Client: One phenylalanine of the target meets three side chains from my nanobody's CDR2. The target is RipA, an HTH-type transcriptional regulator from Actinomycetota: MIVATFPMGPGSVFDWHAHPDHQLAWSSSGVLTVRSEDSTWVLPPTRALWIPAGVPHQTLSSGSATMQTLYVRPAGCPISWPAPTPVAASLLLAELIAYLDSDTLDAQRRARGEAVLADLLEPVGLATIELRMPAGEPARRVAQALRANPADKRTLADWGREVAASGRTLERAFLADTGVPFARWRTLLRLRAALPALAAGEPVGNVARHVGYESTSAFVAAFSRETGTTPAAHFRRRAGATDPDTSRPASD

The starting nanobody, my first baseline, is: QVQLQESGGGLVQAGGSLRLSCAASGRTERIFYMGWFRQAPGKEREFVATILLYMNITYYTDSVKGRFTISRDNAKNTVYLQMNSLKPDDTAVYYCAAGRNGYSDFSGEDRYDYWGQGTQVTVSS

Consultant: That is target Phe14, on a strand, against binder Leu52, Met55 and Ile57, with the nanobody numbered sequentially. All structures and binding effects here are inferred by computation, not observed.

Client: What do Phe32→Asp and Tyr103→Phe do in the binder?

Consultant: Phe32 rests on target Ile2, Val3 and Ala4, while Tyr103 grazes Phe6, Pro7 and Phe14. Predicted binding is reduced, and the mutant has no reliable placement. A carboxylate probably suits that hydrophobic strand poorly, though either mutation could contribute.

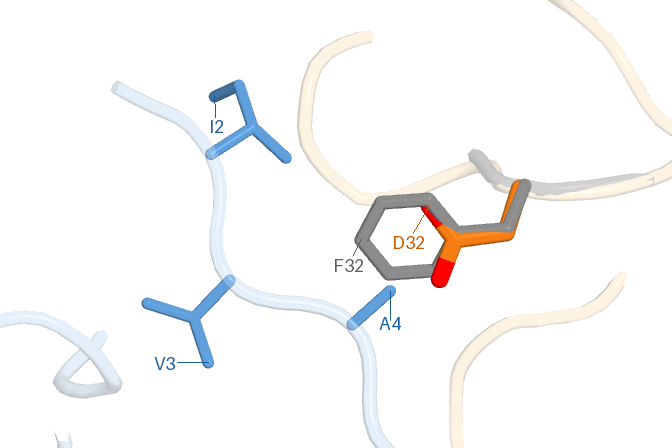
Phe32→Asp is overlaid on the earlier pose beside Ile2, Val3 and Ala4, with the old side chain gray, the new orange and the target blue. Here and below, any dashes link polar atoms that lie close in one sampled model; the text counts only contacts that most of the models share.

Client: And Leu52→Ile with Tyr59→Leu?

Consultant: Leu52 lies against target Phe14, which Tyr59 only brushes. This mutant ranks lower, with its position uncertain. Both replacements are hydrophobic, so shape may matter, but there are no dependable contacts to explain it.

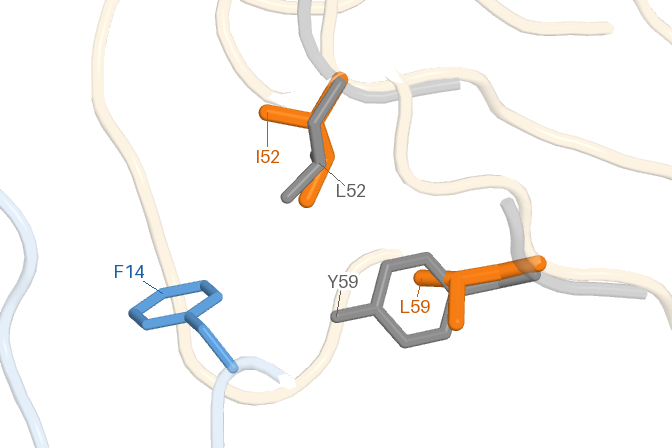
Leu52→Ile and Tyr59→Leu are shown with target Phe14.

Client: How about Glu29→Arg and Tyr103→Pro?

Consultant: Both old residues make only glancing contacts, Glu29 with target Ile2 and Tyr103 with Phe6, Pro7 and Phe14. Predicted binding is improved, giving a new baseline. Arg29 hydrogen-bonds to the target's Met1 backbone and lies along Ile2 and Arg110; Pro103 skims Pro7. Arginine's reach may outweigh the like charge nearby, though the mutations aren't separated. The gain comes despite losing binder Arg100's salt bridge to Asp103 and Gly102's backbone bond to Thr5.

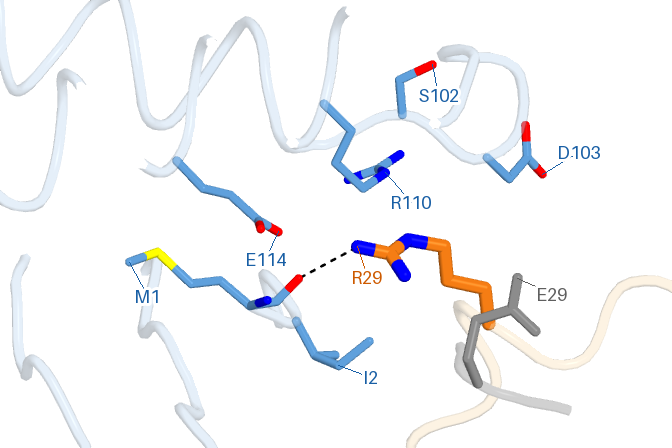
Glu29→Arg is shown near target Met1, Ile2 and Arg110.

Client: What about Phe32→Tyr with Tyr54→Leu?

Consultant: Phe32 now covers target Val3, Ala4 and Phe6, and Tyr54 sits against Ile2 and Tyr71. The modelled interaction gets weaker. Tyr32 hydrogen-bonds to the Val3 backbone, binder Arg27 gains a bond to the Asp103 backbone, and Leu54 keeps both partners. However, binder Arg29 leaves Ile2, Phe106 leaves Phe14, and framework Lys76 loses a salt bridge to Asp21. Those wider losses may outweigh the new bonds.

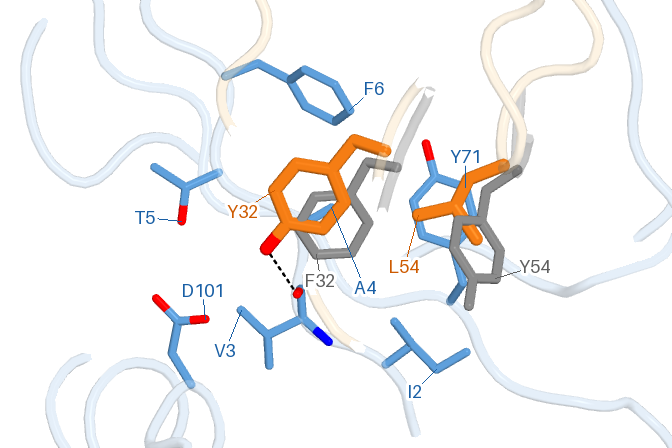
Phe32→Tyr and Tyr54→Leu are shown with target Ile2, Val3, Phe6 and Tyr71.

Client: Suppose Phe32→Tyr comes with Pro103→Gly and Ser104→Asp.

Consultant: Phe32 has the same partners, while Pro103 and Ser104 lightly touch target Pro7 and Ser12, respectively. The mutant ranks higher and becomes the baseline. Tyr32 adds the Val3 backbone bond and keeps all three packing partners. Asp104 settles against Ser12, hydrogen-bonding to it and the Gly9 backbone, while Gly103 stays peripheral. Binder Arg27 also gains a salt bridge to Asp103. The added polar contacts plausibly help, and Tyr54→Leu now looks the likelier cause of the previous drop.

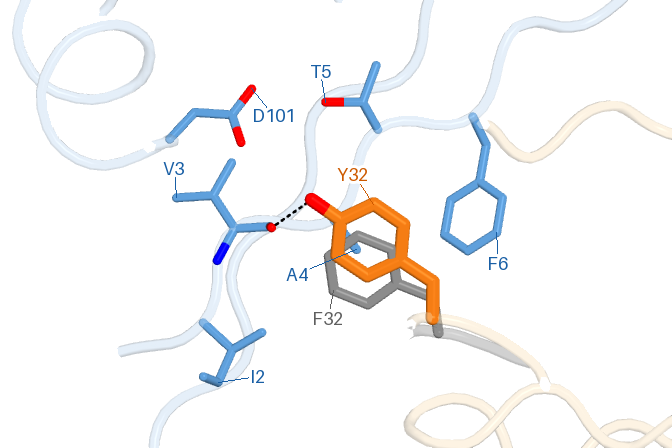
Phe32→Tyr is shown beside target Val3, Ala4 and Phe6.

Client: What happens with Tyr32→Ile and Ile57→Met?

Consultant: Tyr32 has those contacts with target Val3, Ala4 and Phe6, and Ile57 leans on Phe14 and His17. The modelled interaction gets stronger, so both mutations carry forward. Ile32 keeps Ala4 and Phe6, and flexible Met57 adds Asp15 to that position's partners. The Val3 bond and Arg27's salt bridge disappear, suggesting that close packing can compensate for polar contacts.

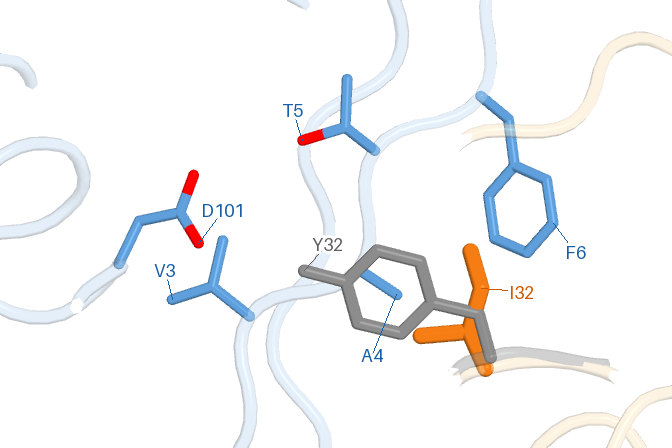
Tyr32→Ile is shown beside target Val3, Ala4 and Phe6.

Client: And Arg27→Asp, Arg29→Val and Tyr54→Pro together?

Consultant: Arg27 bonds to the target's Asp103 backbone, Arg29 spans Met1, Ile2 and Arg110, and Tyr54 contacts Ile2 and Tyr71. Predicted binding is greatly reduced. Asp27 finds no stable partner, Val29 only grazes Ile2, and Pro54 keeps just Tyr71. Although binder Arg30 gains a bond to the Asp101 backbone, Lys76's bridge and Phe106's packing go. Shorter side chains probably leave Ile2 uncovered, and Asp27 brings negative charge toward an acidic loop.

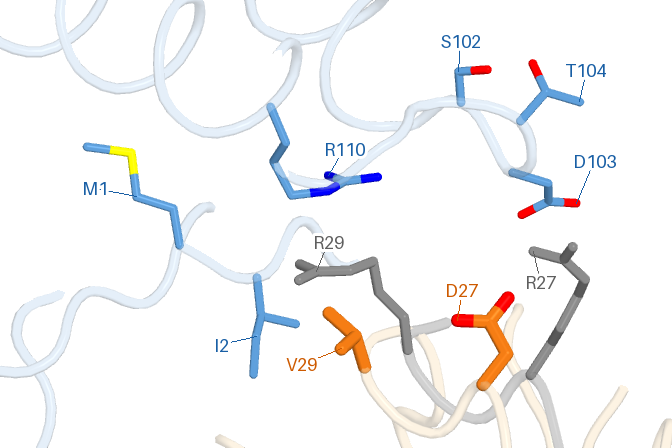
Arg29→Val and Arg27→Asp are shown near target Met1, Ile2, Asp103 and Arg110.

Client: How does Tyr54→Gln fare with Phe106→Leu?

Consultant: Tyr54 meets target Ile2 and Tyr71; Phe106 meets Phe6 and Phe14. The pair ranks lower. Gln54 retains both neighbours, but Leu106 makes no lasting contact. Binder Leu52 picks up Phe6, while Lys76's bridge and Asp104's packing against Ser12 are lost. Aromatic rings may fill these positions better.

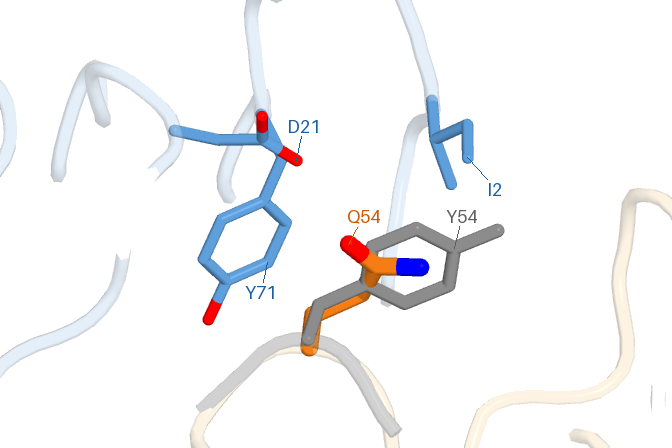
Tyr54→Gln is shown with target Ile2, Asp21 and Tyr71.

Client: What of Gly103→Phe and Asp104→Ser?

Consultant: Gly103 skims target Phe6, Pro7 and Phe14, and Asp104 hydrogen-bonds to Ser12. The modelled interaction weakens. Phe103 gains no firm contact, Ser104 loses the bond, and binder Phe106 leaves both target phenylalanines. Either extra bulk or the missing bond could unsettle CDR3.

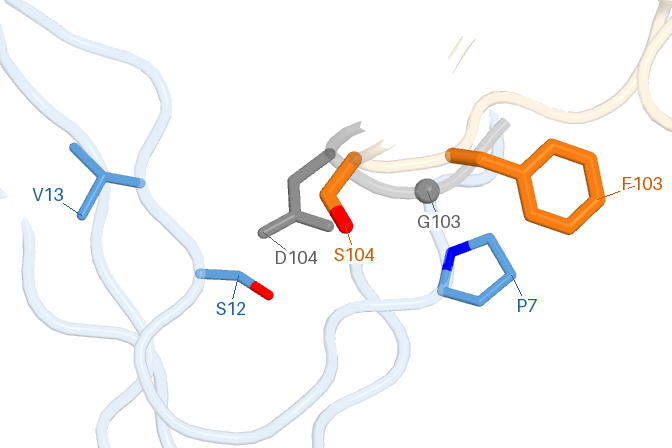
Asp104→Ser and Gly103→Phe are shown near target Pro7, Ser12 and Val13.

Client: And Tyr54→Pro with Met55→His?

Consultant: Beside Tyr54's contacts with target Ile2 and Tyr71, Met55 nestles among Phe6, Phe14 and His17. This mutant ranks far lower, and no trustworthy arrangement emerges. Proline may distort CDR2, and histidine may be too polar and rigid for that aromatic cluster.

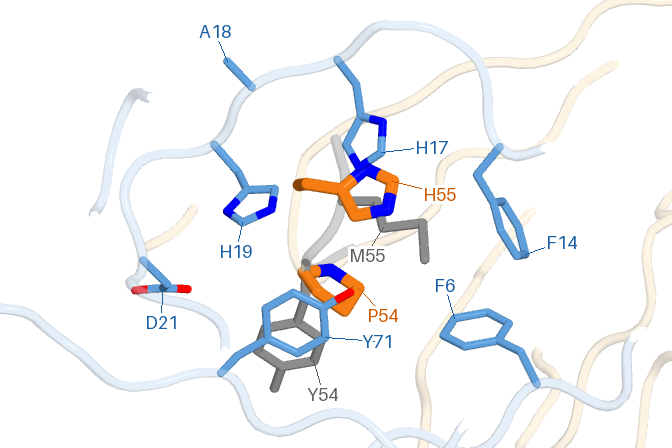
Met55→His and Tyr54→Pro are overlaid on the earlier pose near target Phe6, Phe14, His17 and Tyr71.

Client: What about Arg29→Leu and Arg30→Lys?

Consultant: Arg29 reaches target Met1, Ile2 and Arg110, while Arg30 forms a salt bridge with Asp101 and lies against Asp103. Predicted binding is essentially unchanged, and the baseline stays. Leu29 keeps only Ile2. Lys30 preserves both of arginine's contacts and adds a bond to the Val3 backbone. Covering Ile2 and keeping the positive charge may suffice, or gains and losses may cancel.

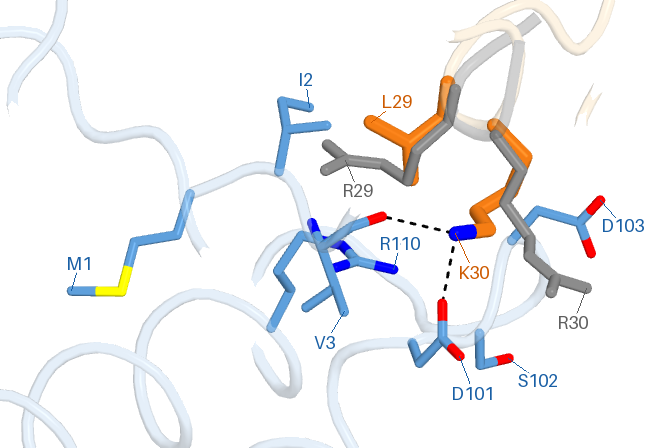
Arg29→Leu and Arg30→Lys are shown with target Ile2, Val3, Asp101 and Asp103.

Client: Then Arg29→Tyr with Ile32→Gly?

Consultant: Arg29 has those same three partners, and Ile32 covers target Ala4 and Phe6. The modelled interaction gets much weaker, with no convincing docking position. Glycine removes a hydrophobic side chain from the strand, a plausible cause, though tyrosine may also fit poorly.

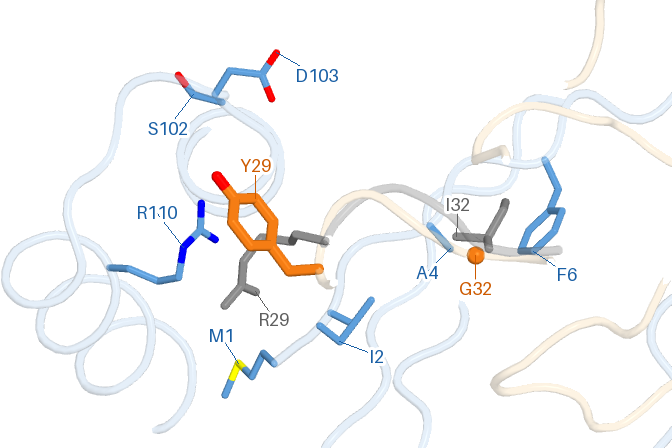
Arg29→Tyr and Ile32→Gly are shown near target Ile2, Ala4, Phe6 and Arg110.

Client: How do Arg27→Lys and Tyr54→Arg compare?

Consultant: Arg27 holds the target's Asp103 backbone, and Tyr54 touches Ile2 and Tyr71. Predicted binding is reduced. Lys27 has no steady contact. Arg54 keeps Tyr71 and bridges to Asp21, but loses Ile2; meanwhile Lys76 loses Asp21, and Phe106 loses Phe6 and Phe14. The new salt bridge seems merely to replace an existing one.

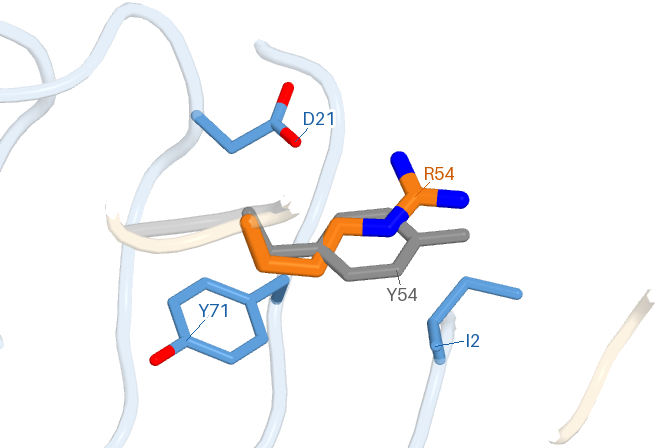
Tyr54→Arg is shown with target Ile2, Asp21 and Tyr71.

Client: And Tyr54→Ala with Gly102→Ser?

Consultant: Tyr54 lies against target Ile2 and Tyr71, while Gly102 brushes Thr5, Phe6 and Pro7. The mutant ranks much lower. Ser102 makes the same faint contacts, but Ala54 loses Ile2. Lys76's bridge goes too, although binder Met55 gains Tyr71 and Arg30 bonds to the Asp101 backbone. Losing the ring's bulk is the likelier cause.

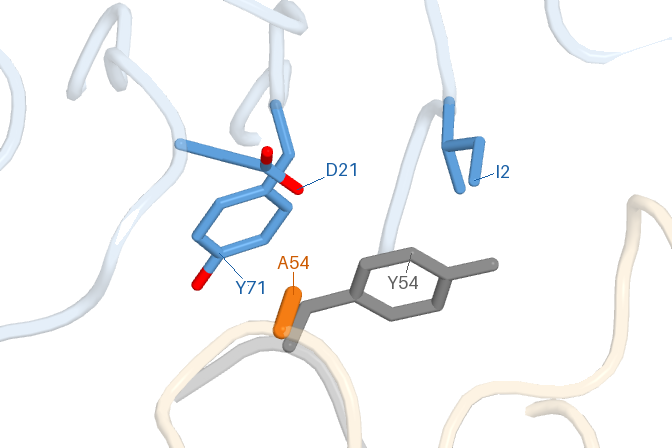
Tyr54→Ala is shown with target Ile2, Asp21 and Tyr71.

Client: What about Tyr54→Leu with Arg100→Lys?

Consultant: Tyr54 has its usual partners, and Arg100 only grazes target Thr5 and Asp103. The modelled interaction is weaker. Lys100 makes no stable contact. Leu54 still meets Ile2 and Tyr71, yet Arg29 loses Ile2 and Lys76 loses Asp21, as in the earlier Leu54 mutant. Tyrosine may help position the surrounding interface.

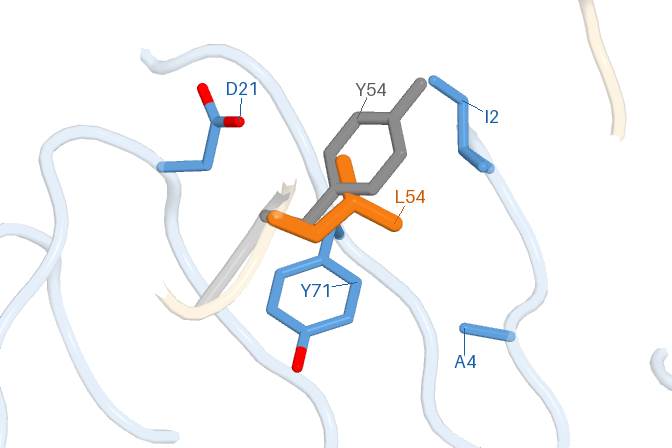
Tyr54→Leu is shown with target Ile2, Ala4, Asp21 and Tyr71.

Client: Which design comes out best?

Consultant: The baseline carrying Glu29→Arg, Phe32→Ile, Ile57→Met, Tyr103→Gly and Ser104→Asp ranks far above the start, with a confidently predicted interface: QVQLQESGGGLVQAGGSLRLSCAASGRTRRIIYMGWFRQAPGKEREFVATILLYMNMTYYTDSVKGRFTISRDNAKNTVYLQMNSLKPDDTAVYYCAAGRNGGDDFSGEDRYDYWGQGTQVTVSS

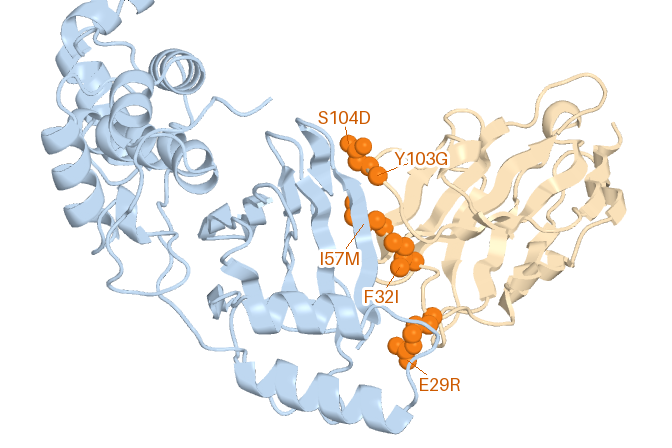
The final complex shows the target in pale blue and the binder in pale orange, with changed side chains as orange spheres.

Client: So what does this target want?

Consultant: The predictions favor hydrophobic cover for target Ala4, Phe6, Phe14 and His17, supplied by binder Ile32, Leu52, Met55, Met57 and Phe106. They favor Tyr54 against Ile2 and Tyr71: every mutant replacing it ranks lower, although always with other mutations present. Position 29 appears to need enough reach to pack against Ile2, as arginine and leucine have.

Around that core, they favor arginine or lysine at 30 for target Asp101, Arg27 for the Asp103 backbone, Lys76 for Asp21, and Asp104 for Ser12, with glycine beside it at 103. They argue against aspartate or glycine at 32, small residues or proline at 54, and trading established packing for a new polar bond.